The starting design was a 64-residue minibinder, modelled against an N-acetyltransferase from Eubacteriales.

Target sequence: MIRKLNENEINRVMKIWKEATIKAHDFIPEKYWIENYSIVKEEYIPKSETYVYLEESDIKGFISVINGEYIGALFIDVSCQGKGIGRKLIDYVRNIYNKLSLSVYKDNENAVNFYKKIGFQVKCEKIDKQTHKFEYIMVDKIL

Starting binder sequence: MSDDELVVVYEFDPKDLFEPSTQRNIRLLYRRLEELRENHKEYEFYIRIEYKDGLLYFKIWRRR

A model of the two together, with the target as the first chain:
């Protein structure tokens, strides 16, 4: 089941975000993600449209879309990864929004491969000002 | 430039041009340029610097 996030559920998605993002980004110091926790909780999530995937009334993943076009977050509970939940969340927002884009760190090979397999294409690279790491800017190719 | 493709971009505030972190990222961009030229010899790669909406953009473009 996928639905919009309720505001009283923000702490649950922040737990998923924190654990999953740190695990996925071992090439970036954990301190960076901890220092950004408050901004993600207080600025990015509230200013986005966030959808949650539920299994047995428990949130197992979420996706956040900014301005109807940019996927700012896609995170799956680390205990539930590899079960196709990410694909289901992407397909859900594909039915709502026309053209989606995202940024993903080049060194996050699992995520890059995931997005390529489901139809996103690399548009270009950018350098992240704070982390000094290269990111791919990817766009959804579905016509 | 309708045939040329954007490959890499680094944008920053001009007031930060001489900050060490900005200079580090510019060096990373030029290193990426050399890497692209070595690994993709079917293209020409070049840098263009643009100023737009108060920001500086260092862009790597490619053409055949």
């Amino acid at each position: 089941m996928i639905r919009k996030l309720n505001e009283n559920e923000i702490n649950r998605v922040m737990k998923i975000w924190k654990e999953a993002t740190i695990k996925a980004h071992d090439f970036i110091p954990e301190k960076y993600w901890i220092e950004n926790y408050s901004i993600v909780k207080e600025e990015y999530i509230p200013k986005s449209e966030t959808y949650v995937y539920l299994e047995e009334s428990d949130i197992k993943g979420f996706i956040s879309v900014i301005n109807g076009e940019y996927i700012g977050a896609l995170f799956i509970d680390v205990s539930c990864q590899g079960k196709g939940i990410g694909r289901k969340l992407i397909d859900y927002v594909r039915n709502i929004y026309n053209k989606l884009s995202l940024s993903v760190y080049k060194d996050n090979e699992n995520a890059v491969n995931f997005y390529k397999k489901i139809g996103f294409q690399v548009k270009c690279e950018k350098i992240d000002k704070q982390t000094h790491k290269f990111e791919y800017i990817m766009v959804d190719k579905i016509l | 430039m309708s045939d040329d493709e954007l490959v890499v971009v680094y944008e920053f505030d001009p007031k930060d041009l001489f900050e060490p972190s900005t200079q580090r990222n510019i060096r990373l961009l030029y290193r990426r340029l050399e890497e692209l030229r070595e690994n993709h010899k079917e293209y020409e790669f070049y840098i263009r610097i643009e100023y737009k909406d108060g920001l500086l953009y260092f862009k790597i473009w490619r053409r055949r």

The binder's first strand lay alongside a target strand. Binder Val7 and Val9 made backbone hydrogen bonds with target Glu125, and Val9 also paired with Ile127. Along this strand, binder Leu6 rested on target Cys124, Val8 on Glu125 and Phe134, Val9 on Lys126, and Tyr10 on Ile127. From the binder's first helix, Arg24, Asn25, Leu28, Leu29 and Arg32 covered a patch formed by target Ile127, His132 and Phe134, with Arg32 also salt-bridged to target Glu125.

All structures and binding effects described here were computed, and none was measured.

The first mutant combined R24L and L28V in the helix. Binder Arg24 had rested on target His132, and Leu28 on both His132 and Phe134. Benchmarked against the starting design, the mutant ranked far lower for predicted binding. It had no reliable placement on the target. Valine is shorter than leucine and less suited to a helix, so it may have left the rings poorly covered, although losing Arg24 could have mattered as much.

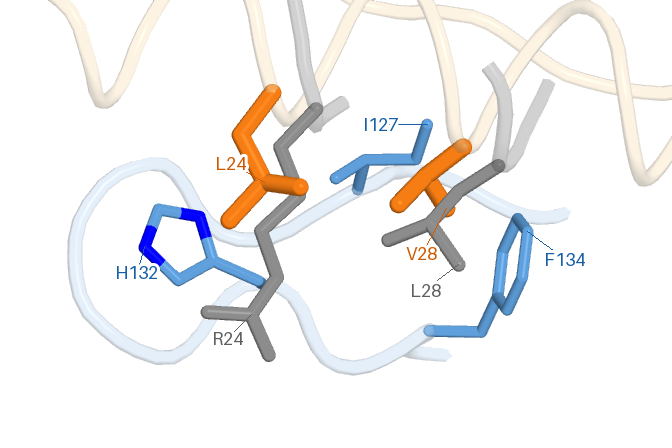
L28V and R24L near target Ile127, His132 and Phe134, with old side chains gray, new ones orange and target residues blue. Throughout, dashed lines are the polar contacts of just the one model drawn; some don't hold up in repeat predictions, and the text doesn't count them.

V9D and S21L changed the strand valine lying against target Lys126 and a helix serine that only grazed target His132. The pair was predicted to weaken binding greatly, and the bound arrangement became uncertain. Aspartate might seem a good partner for lysine, but it is a poor strand former and may have disturbed the backbone pairing.

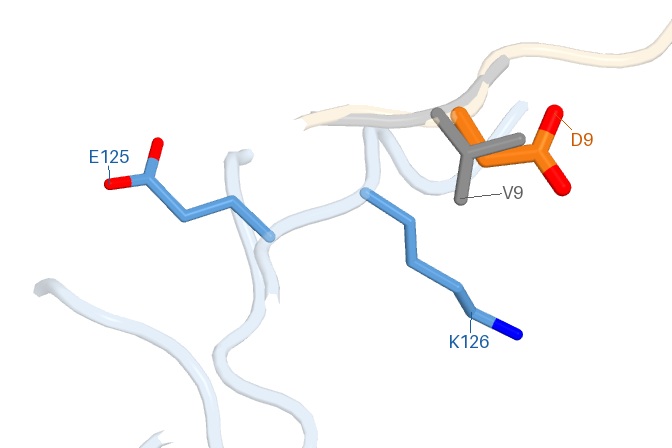
V9D beside target Glu125 and Lys126.

V7R replaced a valine whose backbone paired with target Glu125, while R24S shortened the side chain on target His132. With these mutations, the modelled interaction was severely undermined. New contacts could not be assigned. Both mutants lacking Arg24 had fared badly, hinting that its long, charged side chain was useful, but each carried a second mutation.

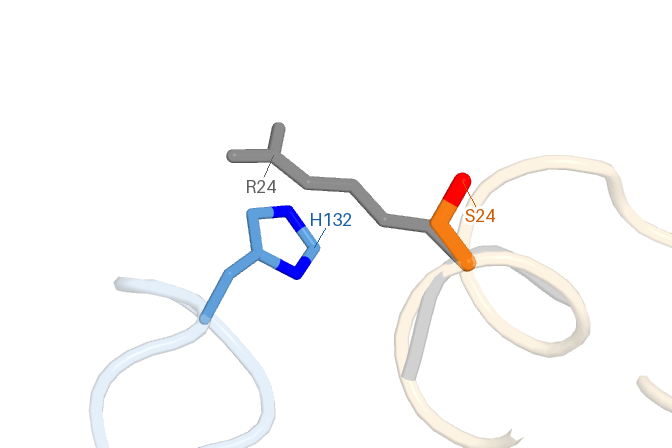
R24S near target His132, with the mutant overlaid on the earlier design's pose.

S2D and L17D put aspartates at two binder loop positions, neither in lasting contact with the target. Once they were made, the predicted interaction was strengthened, and both were carried forward in the best design so far. Neither aspartate held a steady contact at this stage, so direct contacts did not explain the gain. Longer-range attraction to the site's lysines was one possibility.

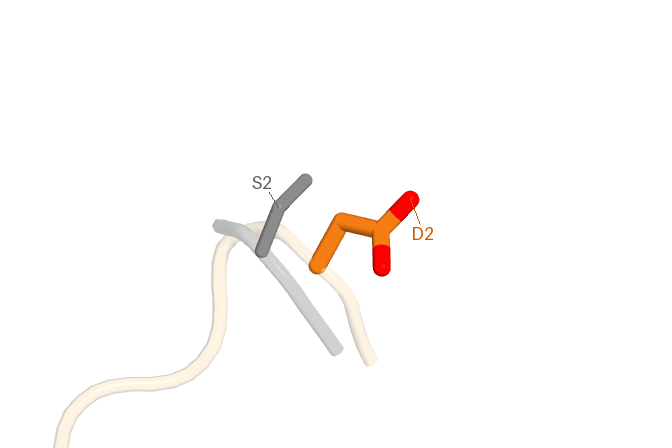
S2D, with no target residue close enough to draw.

L29A and R32Q came next, both in the helix. Leu29 had covered target Ile127, while Arg32 had paired with target Glu125 and leaned on Phe134, close to the like-charged Lys106. Against the best design so far, this mutant ranked far lower for predicted binding. No dependable complex emerged. Any relief of charge repulsion was probably outweighed by losing the salt bridge, the hydrophobic cover or both.

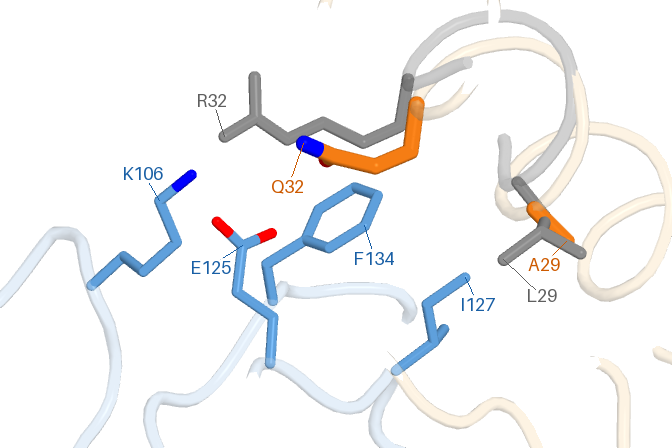
R32Q and L29A overlaid on the earlier pose, with target Lys106, Glu125, Ile127 and Phe134.

Y10W enlarged the strand tyrosine, which now touched target Lys129 as well as Ile127, and L28E replaced the leucine on target His132 and Phe134. The calculations predicted much weaker binding and left the binder's position unresolved. Burying a carboxylate against phenylalanine is usually costly, making Glu28 a plausible cause, though the bulkier tryptophan may have contributed.

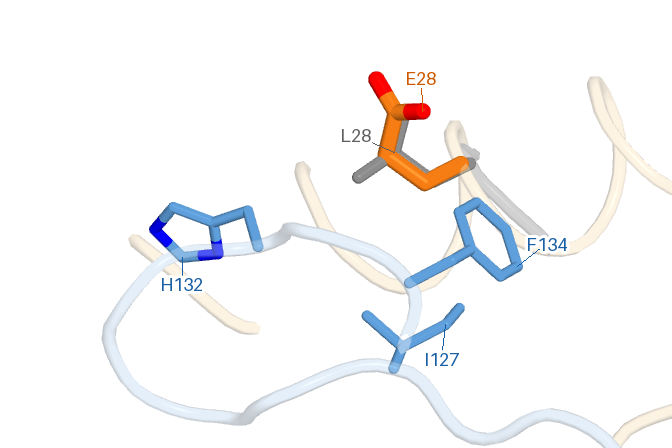
L28E among target Ile127, His132 and Phe134.

E11Q neutralized a binder strand glutamate then salt-bridged to target Lys129, and L28Y put a ring where leucine met target His132 and Phe134. As a result, the computed interaction was badly undermined, with no trustworthy bound structure. Tyrosine may have been too bulky or rigid for the space leucine filled, but its effect could not be separated from the lost charge pair.

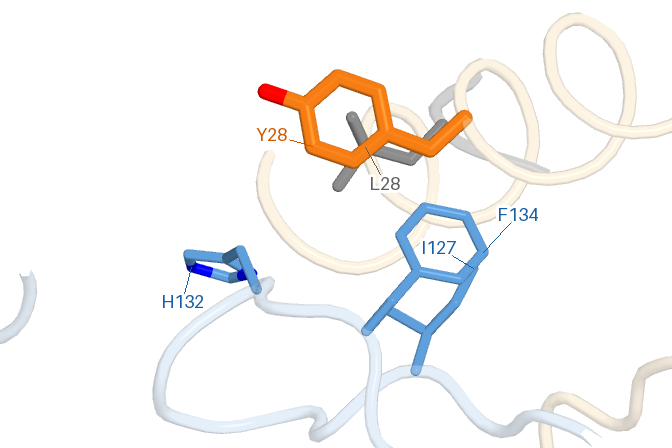
L28Y with target Ile127, His132 and Phe134.

L6W enlarged the strand residue on target Cys124, and R32Q again replaced the arginine contacting target Glu125 and Phe134. With both in place, the predicted interaction was much weaker. The binder's placement was too uncertain to interpret. A second loss involving Gln32, this time with Leu29 intact, was consistent with a useful salt bridge, although tryptophan could also have crowded the strand.

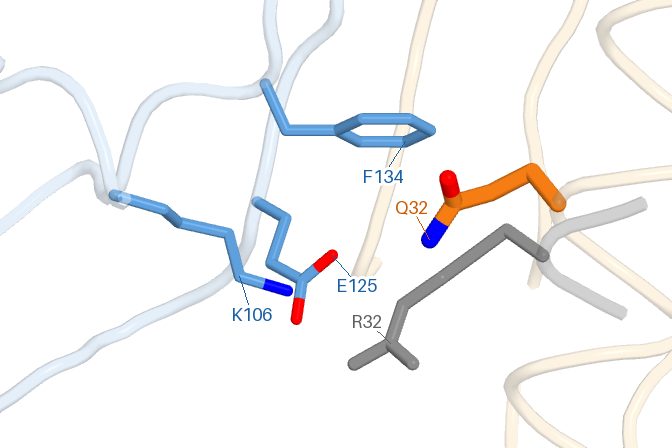
R32Q superimposed on the earlier pose, near target Lys106, Glu125 and Phe134.

N25Y and L28R altered neighbouring turns of the helix. Binder Asn25 had touched target Ile127 and hydrogen-bonded to His132 and the Lys129 backbone, while Leu28 sat on target His132 and Phe134. Compared with the best design so far, the mutant ranked far lower for computed binding and lacked a credible docking position. Tyrosine probably could not reproduce the compact amide's hydrogen bonds, and arginine brought charge to a largely nonpolar contact.

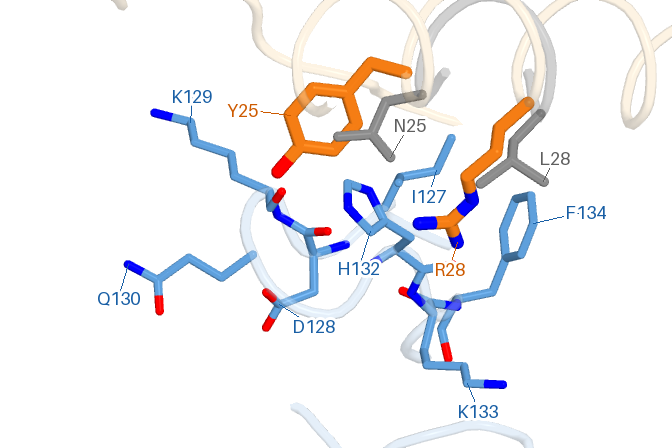
N25Y and L28R on the earlier pose, with target residues including Ile127, Lys129, His132 and Phe134.

V9A trimmed the strand side chain on target Lys126, and E11Y replaced the glutamate paired with target Lys129. These mutations were predicted to weaken binding sharply. No reliable contacts could be read. Alanine offers less packing surface and favors strands less than valine, and tyrosine cannot form a salt bridge, so either could have loosened the strand's hold.

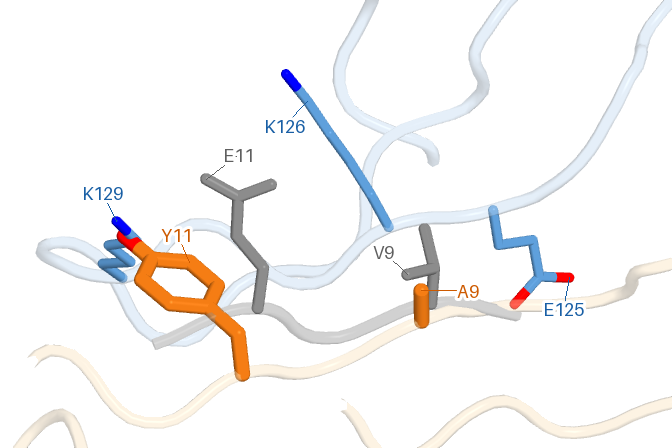
V9A and E11Y overlaid on the earlier pose, beside target Glu125, Lys126 and Lys129.

L6A and F12I changed opposite ends of the first strand, where Leu6 lay on target Cys124 and Phe12 had no persistent target partner. Owing to this pair, the modelled interaction was greatly undermined. Ala6 only brushed Cys124, Ile12 made no steady contact, and binder Val9 lost its packing against target Lys126. Leu6 may have helped seat the strand, though Ile12 could have acted through the binder's own fold.

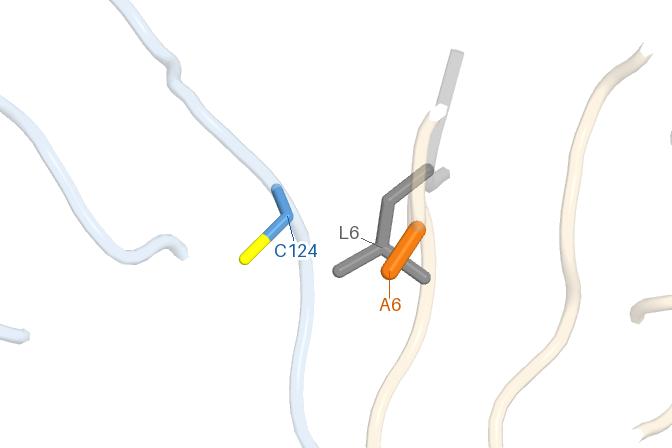
L6A next to target Cys124.

V7M changed a residue paired through its backbone with target Glu125, and Y51E changed a second-strand tyrosine with no regular target contact. Once these were introduced, the predicted interaction was strengthened, and this mutant became the best design so far. Met7 kept the same backbone bond, and Glu51 found no steady target partner. The contacts did not account for the gain or show which mutation supplied it.

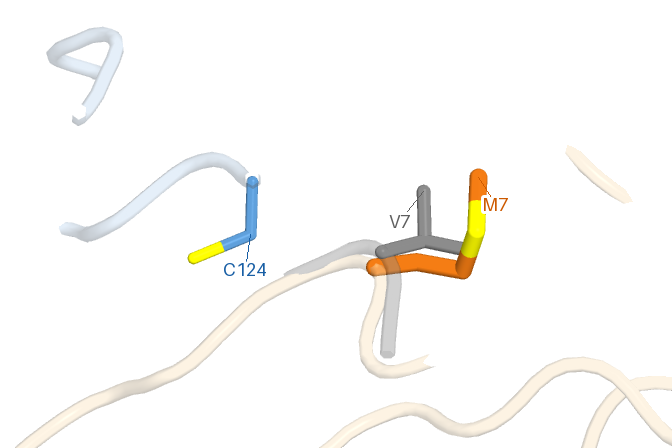
V7M beside target Cys124.

Y10D replaced the ring lying on target Ile127 and Lys129, and S21N replaced a helix serine that by then hydrogen-bonded to the target's Lys129 backbone. Benchmarked against the best design so far, the mutant ranked far lower for predicted binding. Its bound geometry was unclear. Aspartate probably could not cover Ile127 as the ring had, and asparagine may not have preserved the serine's bond.

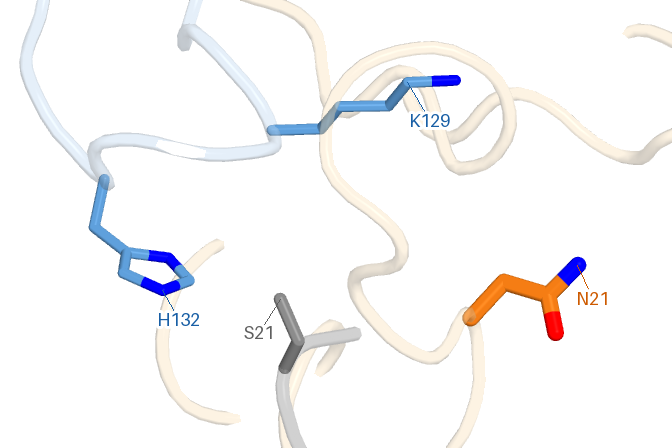
S21N placed on the earlier pose, near target Lys129 and His132.

L6F and Y10W enlarged two strand side chains, the first on target Cys124 and the second on target Ile127 and Lys129. Binding was predicted to fall steeply, and no well-defined complex formed in the model. Larger rings may have kept the strands from sitting close together. This fitted the earlier mutants containing Trp6 or Trp10, though none isolated the effect.

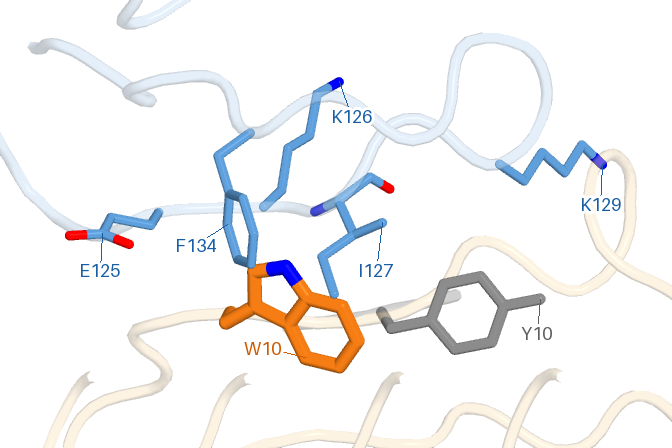
Y10W on the earlier pose, with target Glu125, Lys126, Ile127, Lys129 and Phe134.

M7E and V9H changed both binder residues whose backbones paired with target Glu125, including the valine that also met target Lys126 and Ile127. Because of these mutations, the computed interaction was heavily undermined, leaving the binder's location in doubt. Backbone bonds depend on side chains that support an extended strand, and these more polar replacements may have done that less well.

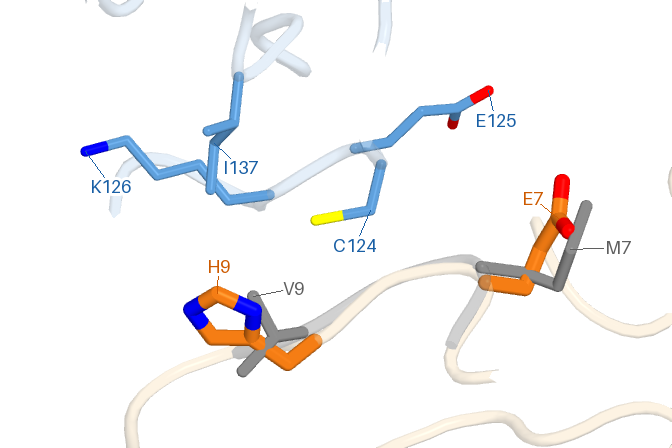
V9H and M7E overlaid on the earlier pose, with target Cys124, Glu125, Lys126 and Ile137.

M7V restored the original valine opposite target Glu125, and R24K exchanged the arginine on target His132 for lysine. Once both were made, the predicted interaction was preserved at about the same level, and neither was carried forward. Val7 kept the backbone bond and Lys24 still lay against His132. Lysine's similar length and charge probably let it stand in for arginine, although opposing effects of the two mutations could have cancelled.

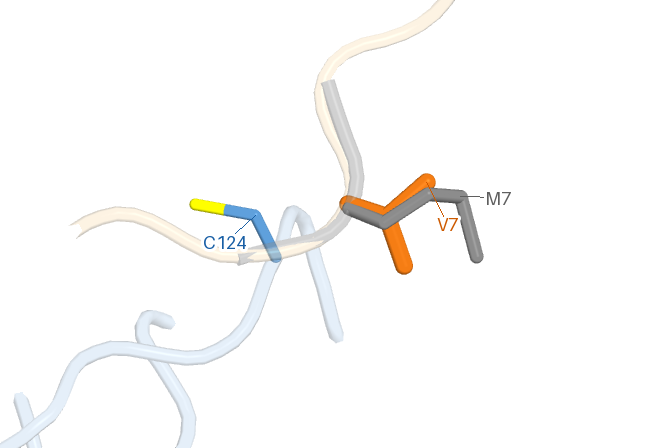
M7V near target Cys124.

V8T added a hydroxyl to the strand position resting on target Glu125. N25H replaced the helix asparagine that touched target Ile127 and Lys129 and hydrogen-bonded to His132 and the Lys129 backbone. Relative to the best design so far, the mutant ranked far lower for predicted binding.

Thr8 hydrogen-bonded to target Glu125 and touched Phe134, while binder Glu11 and Arg24 gained hydrogen bonds to target Lys129 and His132, respectively. His25 packed against Ile127, Lys129 and His132 and kept the His132 bond, but lost the one to the Lys129 backbone. That loss, or the cost of burying threonine's hydroxyl, may have outweighed the added contacts.

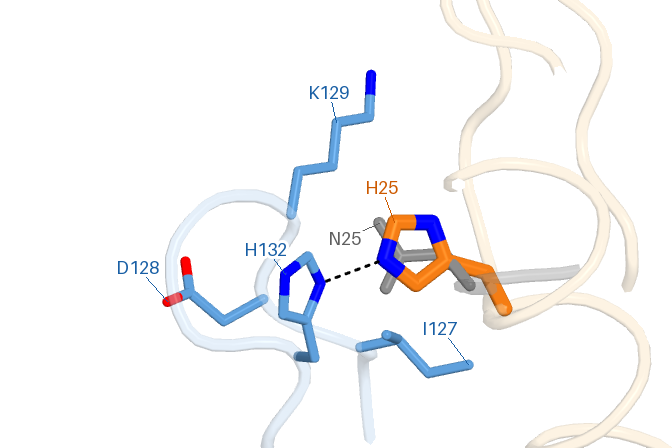
N25H among target Ile127, Asp128, Lys129 and His132.

D16K reversed the charge of a loop residue that only skimmed target Lys129, and T22I changed a helix threonine with no sustained target contact. The pair was predicted to strengthen binding, and both mutations were kept. Neither new side chain contacted the target steadily, so the cause remained open. Isoleucine may have steadied the helix, or lysine may have shifted the loop.

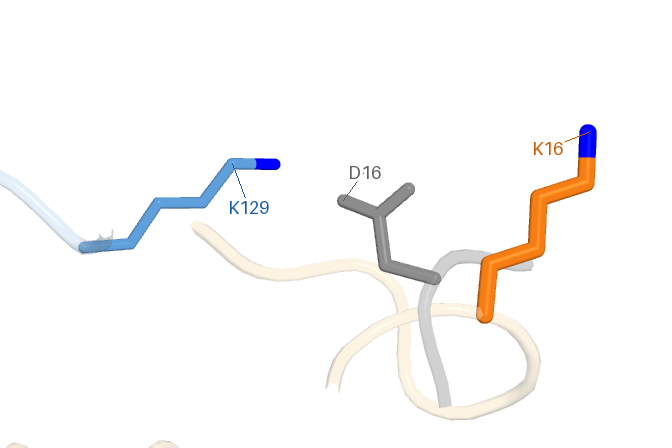
D16K near target Lys129.

The best design overall was this last mutant, carrying S2D, V7M, D16K, L17D, T22I and Y51E. It ranked far above the start for predicted binding, and its interface was modelled with confidence. In that model, binder Asp17 lay against target Lys129 and formed a salt bridge with it.

Final binder sequence: MDDDELMVVYEFDPKKDFEPSIQRNIRLLYRRLEELRENHKEYEFYIRIEEKDGLLYFKIWRRR

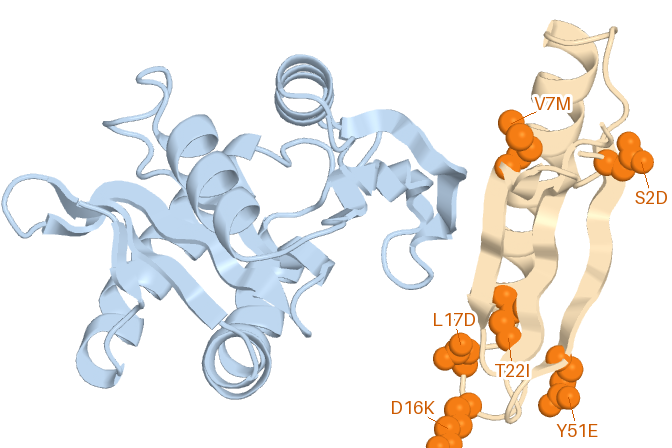
The final complex, with the target pale blue, the binder pale orange and side chains that differ from the start as orange spheres.

The predictions favored a binder that paired a strand with target Glu125 and Ile127 and laid a helix over target Ile127, His132 and Phe134. On the binder strand, that meant leucine at position 6, methionine or valine at 7, strand-forming valines at 8 and 9, and tyrosine at 10. On the helix, it meant a long basic side chain at 24, a compact hydrogen-bonding asparagine at 25, leucines at 28 and 29, and arginine at 32 to pair with target Glu125. Target Lys129 accepted an acidic partner, binder Glu11 earlier and Asp17 in the final model.

The predictions disfavored mutants that resized Leu6 or Tyr10, put charged or polar residues at positions 7 to 9, neutralized Glu11 or Arg32, placed a ring at 25, or made Leu28 smaller, aromatic or charged. Because mutations came in pairs, these individual preferences remained inferences. The predicted gains came from keeping the central contacts intact while changing residues at the edge of the interface or outside it.